Side-chain edits in a nanobody against an SseB domain protein

The target is an SseB protein N-terminal domain-containing protein from Comamonadaceae.

Target sequence: MSSDILTALESKLQSAQQGQCSAPELFEEMLASQIIVLLDKPIAEDGRWDPTARPLTLNSPNGFAVMALFTMHEKAAPWVQQAPAHVHALFVDFAWIVRGLAPQVGLVINPGDALGLELQPETAQKLAVAARNLPTA

Starting nanobody, numbered sequentially rather than by an antibody scheme: QVQLVESGGGLVQSGDSLRLSCTASGRIDDFLILGWYRQAPGKRRELVADILVRLVTSYADSVKGRFTISRDNTKDTVYLQMNSLKPEDTAVYYCNAEALFNYKQYWGKGTQVTVSS

Predicted complex (target, then binder):
Amino acid sequence: MSSDILTALESKLQSAQQGQCSAPELFEEMLASQIIVLLDKPIAEDGRWDPTARPLTLNSPNGFAVMALFTMHEKAAPWVQQAPAHVHALFVDFAWIVRGLAPQVGLVINPGDALGLELQPETAQKLAVAARNLPTA
Amino acid sequence: QVQLVESGGGLVQSGDSLRLSCTASGRIDDFLILGWYRQAPGKRRELVADILVRLVTSYADSVKGRFTISRDNTKDTVYLQMNSLKPEDTAVYYCNAEALFNYKQYWGKGTQVTVSS
Repeated sequence: MSSDILTALESKLQSAQQGQCSAPELFEEMLASQIIVLLDKPIAEDGRWDPTARPLTLNSPNGFAVMALFTMHEKAAPWVQQAPAHVHALFVDFAWIVRGLAPQVGLVINPGDALGLELQPETAQKLAVAARNLPTA
Repeated sequence: QVQLVESGGGLVQSGDSLRLSCTASGRIDDFLILGWYRQAPGKRRELVADILVRLVTSYADSVKGRFTISRDNTKDTVYLQMNSLKPEDTAVYYCNAEALFNYKQYWGKGTQVTVSS
């Protein structure tokens, strides 16, 4: 509760919102980060994403579907209550998420939270290109 | 509010090169996407090239290998180097910037490029 220590990604998000961190700095941090996805099936026994599990997907007011991602469990908690089928949290590399994202789907980090960011589908697809061009993950 | 000012357009011959510049009134590192669009008479505006932050450049198929987008943060300027120009490249070229958090887009007024045979 009183432990309001920000993750590295959250610190960059906050700084970017305040104009103290550039967009490139934020995106470099994002591509190097793990992030929480909420799944509709239990995590596989080997700790991996069950290939039949679907991630929590929301409808953006900007007219496209977005996969919901969370920087920490506290950001995800309200959504577990609103979408009780999606209760299985998994940390996943952000770079891996964008490489696998369907072309018409965007991303939203920390939906409904002050430390949020929405990326439209075209932007997410460009990030997938950047993620594939990173030196060996 | 950010203003974008294009320069470098003109009339050239087929096969020539031109370099377009777009200077921003603010820091270009504050934008998610910087890019160039063009609109030929009677056609819709189309993307020519863009840069996602400092990570990814993308090009329309019709200009790949001939055009290069680049940026210079010390001058807050985005460039489009256009080589091997063709009459089909004739258009008004517009600079575009997209904000990081709200999808707000800023457009320049455009610069005319005309390529004669």

All structures and binding outcomes described here come from computation, and none has been measured.

The first variant, D30Q, swaps an acid for a neutral amide in the nanobody's CDR1 loop, where Asp30 has no consistent contact with the target. It ranks lower than the starting sequence, which remains the working design. The new complex cannot be modelled with confidence, and the contacts do not explain the loss.

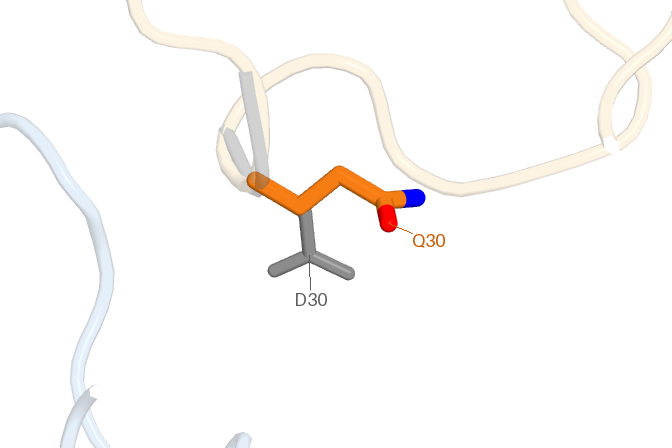
D30Q, with the old side chain gray and the new one orange; target residues, blue in the close-ups, are too distant to appear here. Dashes in these pictures mark polar contacts in a single prediction; the text counts only contacts that most of the models share.

V53A trims Val53 in CDR2, which rests against the target's helical residues Ala23, Pro24 and Phe27. Computed binding is about the same, and the working design keeps valine. Alanine reaches all three partners too, suggesting that a small nonpolar side chain is enough for this patch.

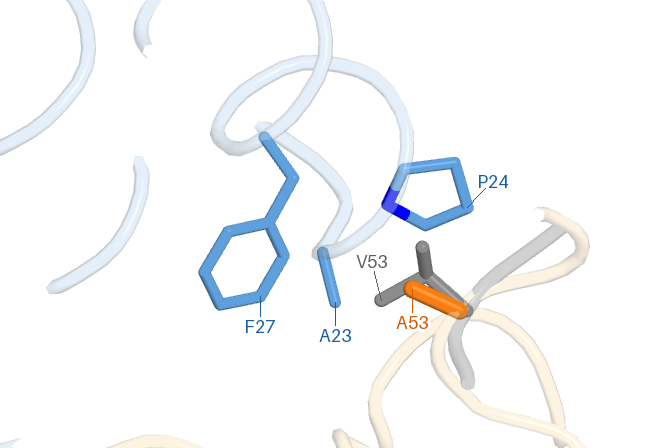
V53A beside target residues Ala23, Pro24 and Phe27.

In CDR3, F101Y adds a hydroxyl to Phe101, whose ring lies against the target's Ala16, Gln17 and Leu117. The predicted effect is negative. No reliable binding arrangement emerges, but the hydroxyl may be crowded, or shielded from water without a hydrogen-bond partner.

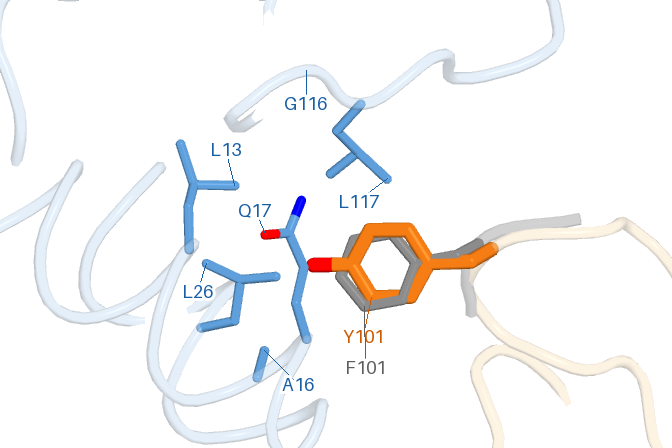
F101Y among target residues including Leu13, Ala16, Gln17 and Leu117.

V56T replaces one methyl group with a hydroxyl in CDR2, where Val56 touches the target's Val129 and Ala130. This variant ranks higher and becomes the working design. Thr56 sits against target Lys126 and Val129 and hydrogen-bonds to the backbone of Lys126. Elsewhere, the binder's Leu55 gains contact with target Ala130, while its Glu98 loses a hydrogen bond to target Gln120. Threonine probably helps by adding a polar bond while keeping valine's compact, branched shape.

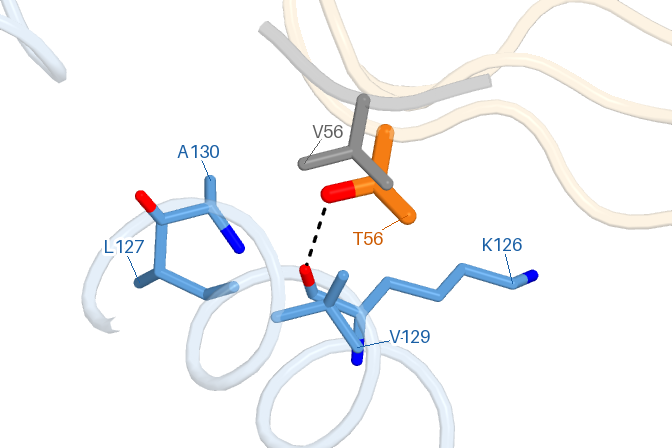
V56T with target residues Lys126, Leu127, Val129 and Ala130.

Y103G removes the side chain of Tyr103 in CDR3, which lies along the target's Asn62, Glu118 and Gln120 and hydrogen-bonds to Glu118. Computed binding goes down sharply, and the nanobody's placement becomes uncertain. Losing both the ring's broad surface and its hydroxyl is the likely cause, and glycine may also loosen the loop.

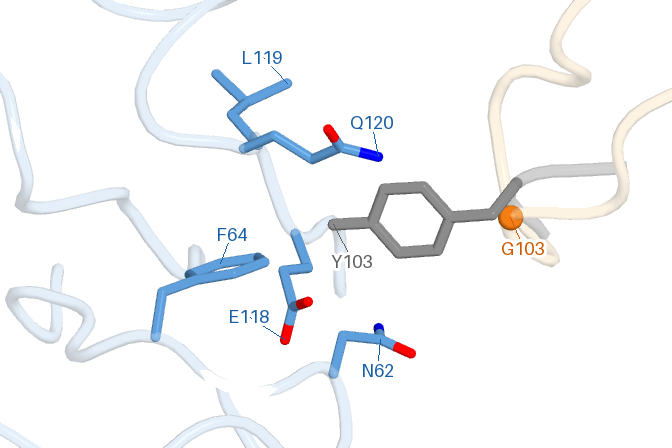
Y103G near target residues including Asn62, Glu118 and Gln120.

L100F puts an aromatic ring in place of Leu100, a CDR3 residue nestled against the target's Ala23, Leu26 and Phe27. The variant scores far below the working design and yields no dependable model of the complex. Both side chains are hydrophobic, so the trouble is probably the ring's greater size and flat shape.

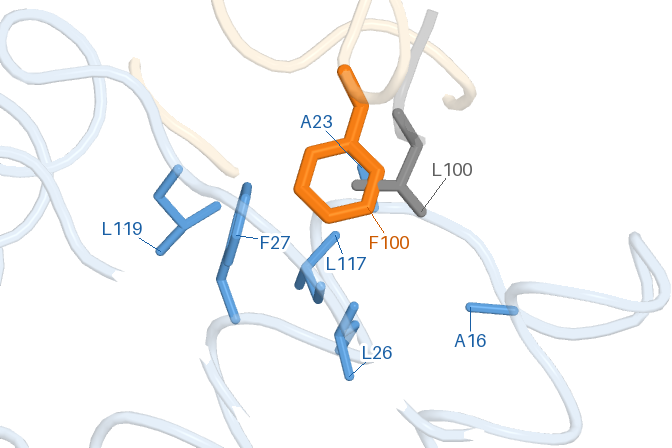
L100F amid target residues including Ala23, Leu26 and Phe27.

D29F exchanges a small acid for a large hydrophobic residue in CDR1. Asp29 contacts the target's Ser22 and Pro24, and its backbone hydrogen-bonds to that of target Ala23. The result is a much poorer predicted binder, with no clear docking position. Phenylalanine could in principle make the same backbone bond, but its bulk may prevent the close approach required.

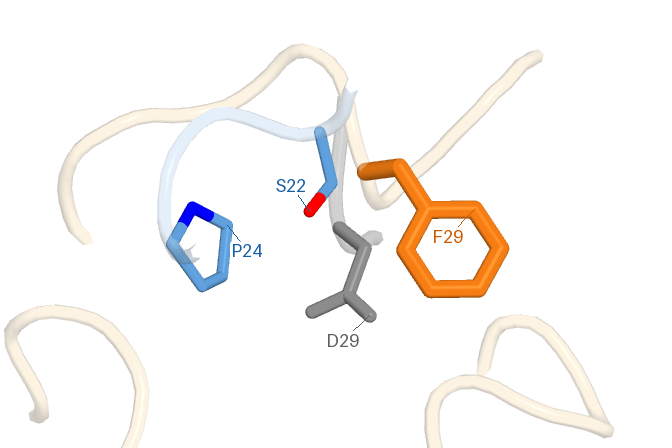
D29F next to target residues Ser22 and Pro24.

Also in CDR1, R27H replaces Arg27, which only grazes the target's Gly19 and Ser22. It ranks far lower. The shorter, mostly neutral histidine makes no lasting contact with the target, though losing so light a touch hardly explains so large a drop.

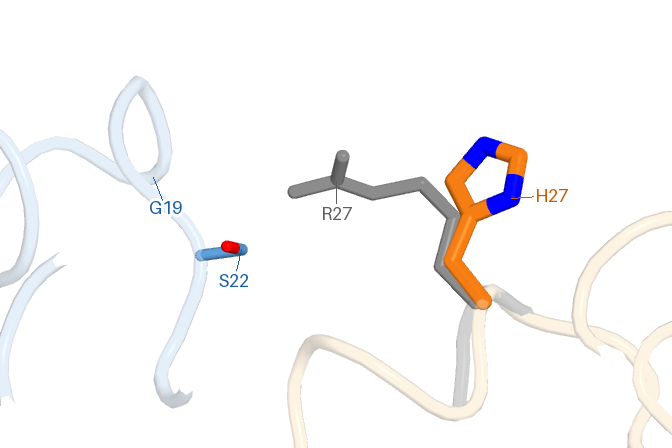
R27H with target residues Gly19 and Ser22.

V53D brings a negative charge to the spot where the binder's Val53 meets target Ala23, Pro24 and Phe27. The predicted effect is strongly negative, and the binding geometry is unresolved. Since alanine is tolerated here, the likely problem is the cost of stripping water from a carboxylate against a nonpolar surface.

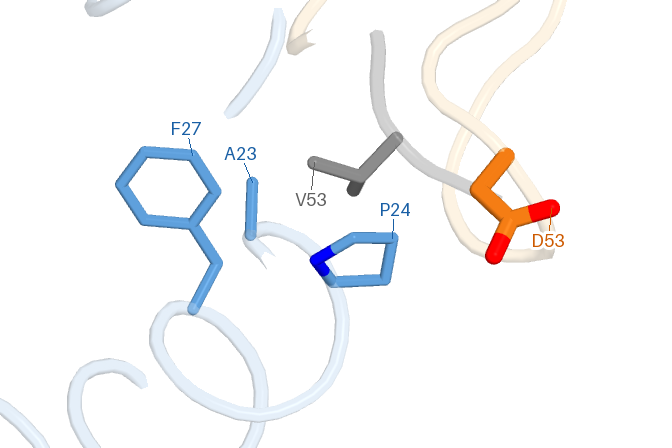
V53D beside target residues Ala23, Pro24 and Phe27.

S58G removes the small side chain of Ser58 in CDR2, which lightly brushes the target's Lys126. Computed binding goes down steeply, leaving no trustworthy structure of the pair. That faint contact explains little; glycine's flexibility may instead unsettle this part of the nanobody.

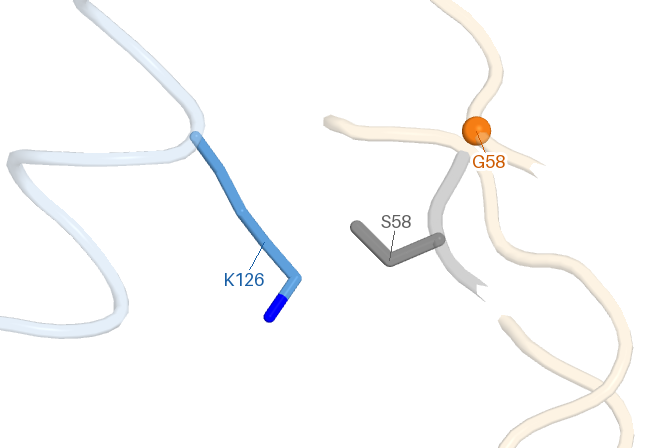
S58G near target residue Lys126.

T56E places a longer, charged side chain where the binder's Thr56 touches target Lys126 and Val129 and bonds to the lysine's backbone. The variant scores far below the working design and cannot be placed with confidence. A nearby lysine does not guarantee a salt bridge. Glutamate lacks both threonine's hydrogen-bond-donating hydroxyl and the compact shape it shares with valine, which probably accounts for the loss.

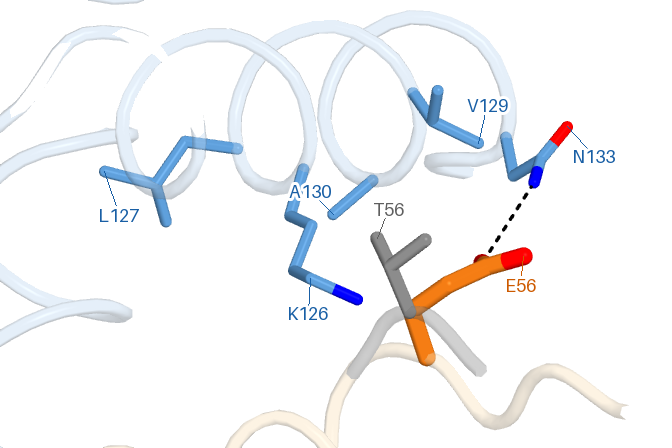
T56E with target residues including Lys126, Val129 and Ala130.

L100Y substitutes tyrosine for the CDR3 leucine that meets the target's Ala23, Leu26 and Phe27. It is a far poorer predicted binder, with an uncertain fit to the target. Taken with the phenylalanine result, this suggests that the site accommodates leucine's branched chain more readily than an aromatic ring, with or without a hydroxyl.

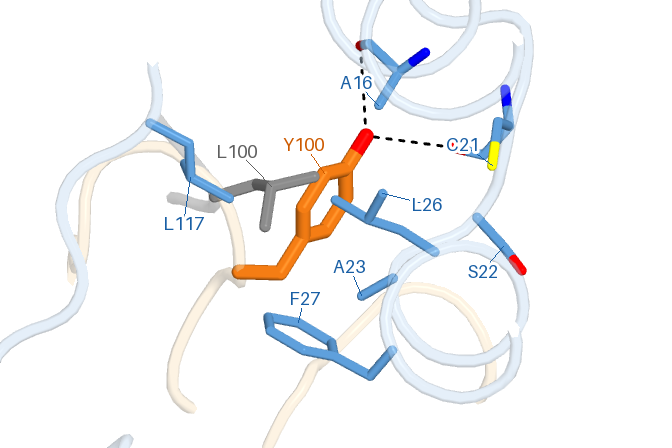
L100Y amid target residues including Ala23, Leu26 and Phe27.

L55Y enlarges Leu55 in CDR2, which leans on the target's Ala130 in the working design. The variant ranks much lower. The modelling settles on no convincing complex, perhaps because tyrosine is too long and rigid for the space beside this helix.

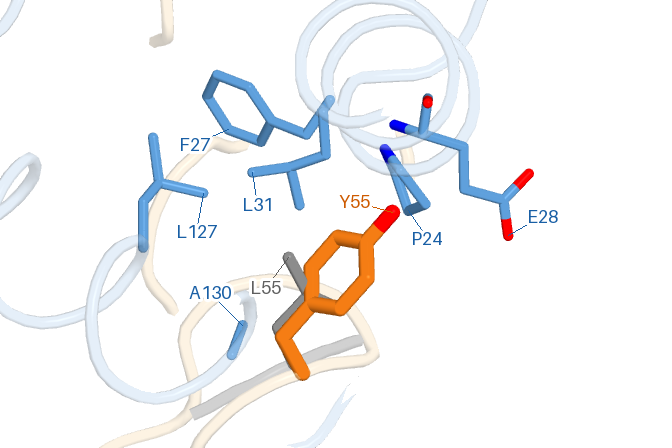
L55Y among target residues including Phe27, Leu31, Leu127 and Ala130.

Y103N puts a short amide in place of the CDR3 tyrosine that spans target Asn62, Glu118 and Gln120. The predicted effect is large and negative. Asn103 only skims Asn62 and Gln120, and the hydrogen bond to Glu118 is gone. As with glycine, the missing reach and ring surface seem to matter, and polarity alone does not replace them.

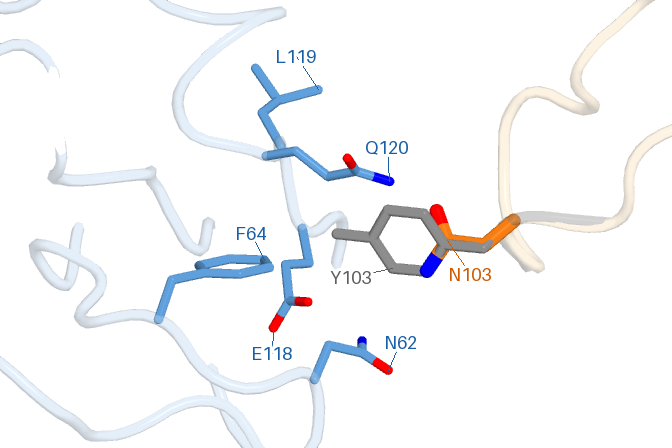
Y103N near target residues including Asn62, Glu118 and Gln120.

R27K keeps the positive charge of the binder's Arg27, which sits just within reach of target Gly19 and Ser22. Computed binding goes down. Lysine holds no persistent contact with the target. The loss is milder than with histidine, so charge or length may supply part of what arginine offers, although the contacts do not show how.

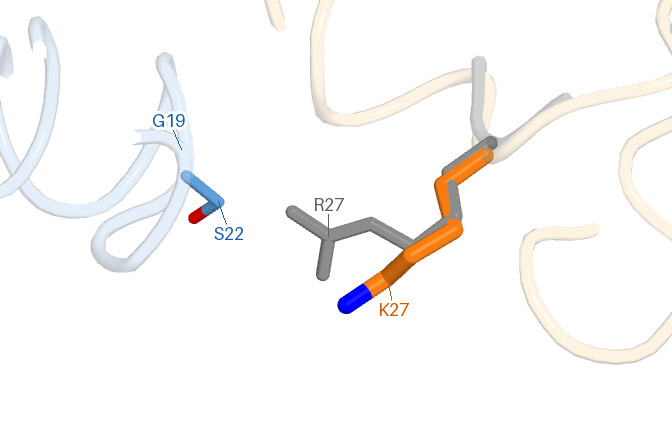
R27K with target residues Gly19 and Ser22.

R54E reverses the charge of Arg54, a CDR2 residue lying against the target's Pro24. The variant is a better predicted binder, and the working design now carries V56T+R54E. Glu54 still touches Pro24, while the binder's Asp29 loses its contact with that proline. No new bond explains the gain. One possibility is a more favorable balance of charge around the loop.

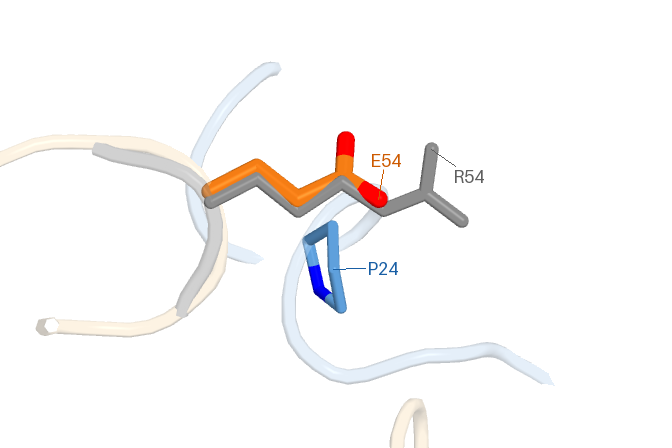
R54E beside target residue Pro24.

L52I shifts the branch point of Leu52, a CDR2 residue pressed against the target's Lys126 and Leu127. It scores far below the working design, and its position on the target is poorly defined. Size and hydrophobicity hardly change, so branching nearer the backbone probably disturbs either the local fit or the shape of CDR2.

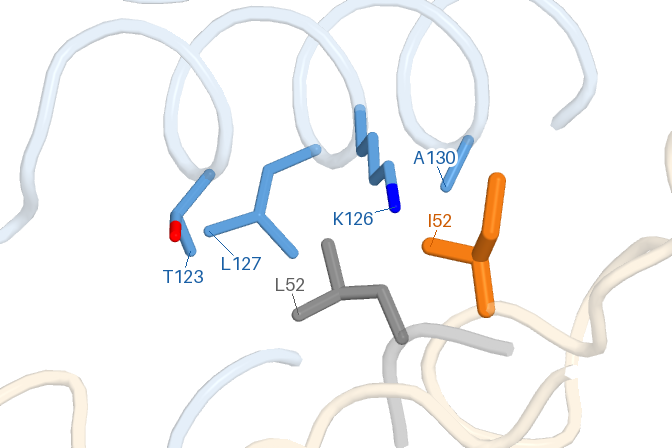
L52I with target residues Thr123, Lys126, Leu127 and Ala130.

The best design overall is V56T+R54E. It ranks far higher than the starting nanobody, and its interface is predicted with moderate confidence.

Final sequence: QVQLVESGGGLVQSGDSLRLSCTASGRIDDFLILGWYRQAPGKRRELVADILVELTTSYADSVKGRFTISRDNTKDTVYLQMNSLKPEDTAVYYCNAEALFNYKQYWGKGTQVTVSS

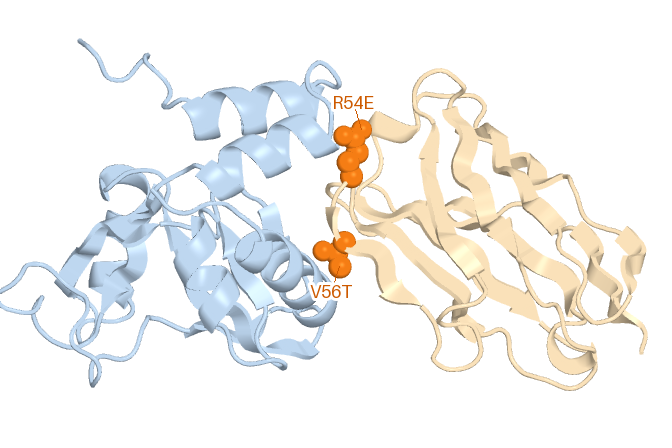
The final complex, with the target pale blue, the binder pale orange and the side chains from V56T+R54E as orange spheres.

The predictions favor a binder that covers the target's helical patch around Ala23, Pro24, Leu26 and Phe27 with modestly sized nonpolar side chains: leucine at binder position 100, and valine or alanine at 53. In CDR3, they also favor Phe101 against target Ala16, Gln17 and Leu117, and Tyr103 reaching across target Asn62 and Gln120 to bond with Glu118.

Along the target helix bearing Lys126, the preferred binder residues are Leu52, Leu55 and the compact hydrogen-bond donor Thr56. Near target Ser22 and Pro24, Asp29 is favored over phenylalanine and Glu54 over arginine. The binder's Asp50 forms a salt bridge with target Lys126, and its Leu32 contacts target Phe27 and Thr123, but no variant tests either position.

The predictions argue against aromatic bulk at binder positions 29, 55 and 100, acids at 53 and 56, isoleucine at 52, an added hydroxyl at 101 and small residues at 103. They also favor keeping the binder's Arg27, Asp30 and Ser58, where the edits tried lower computed binding even though these residues make little or no direct contact with the target.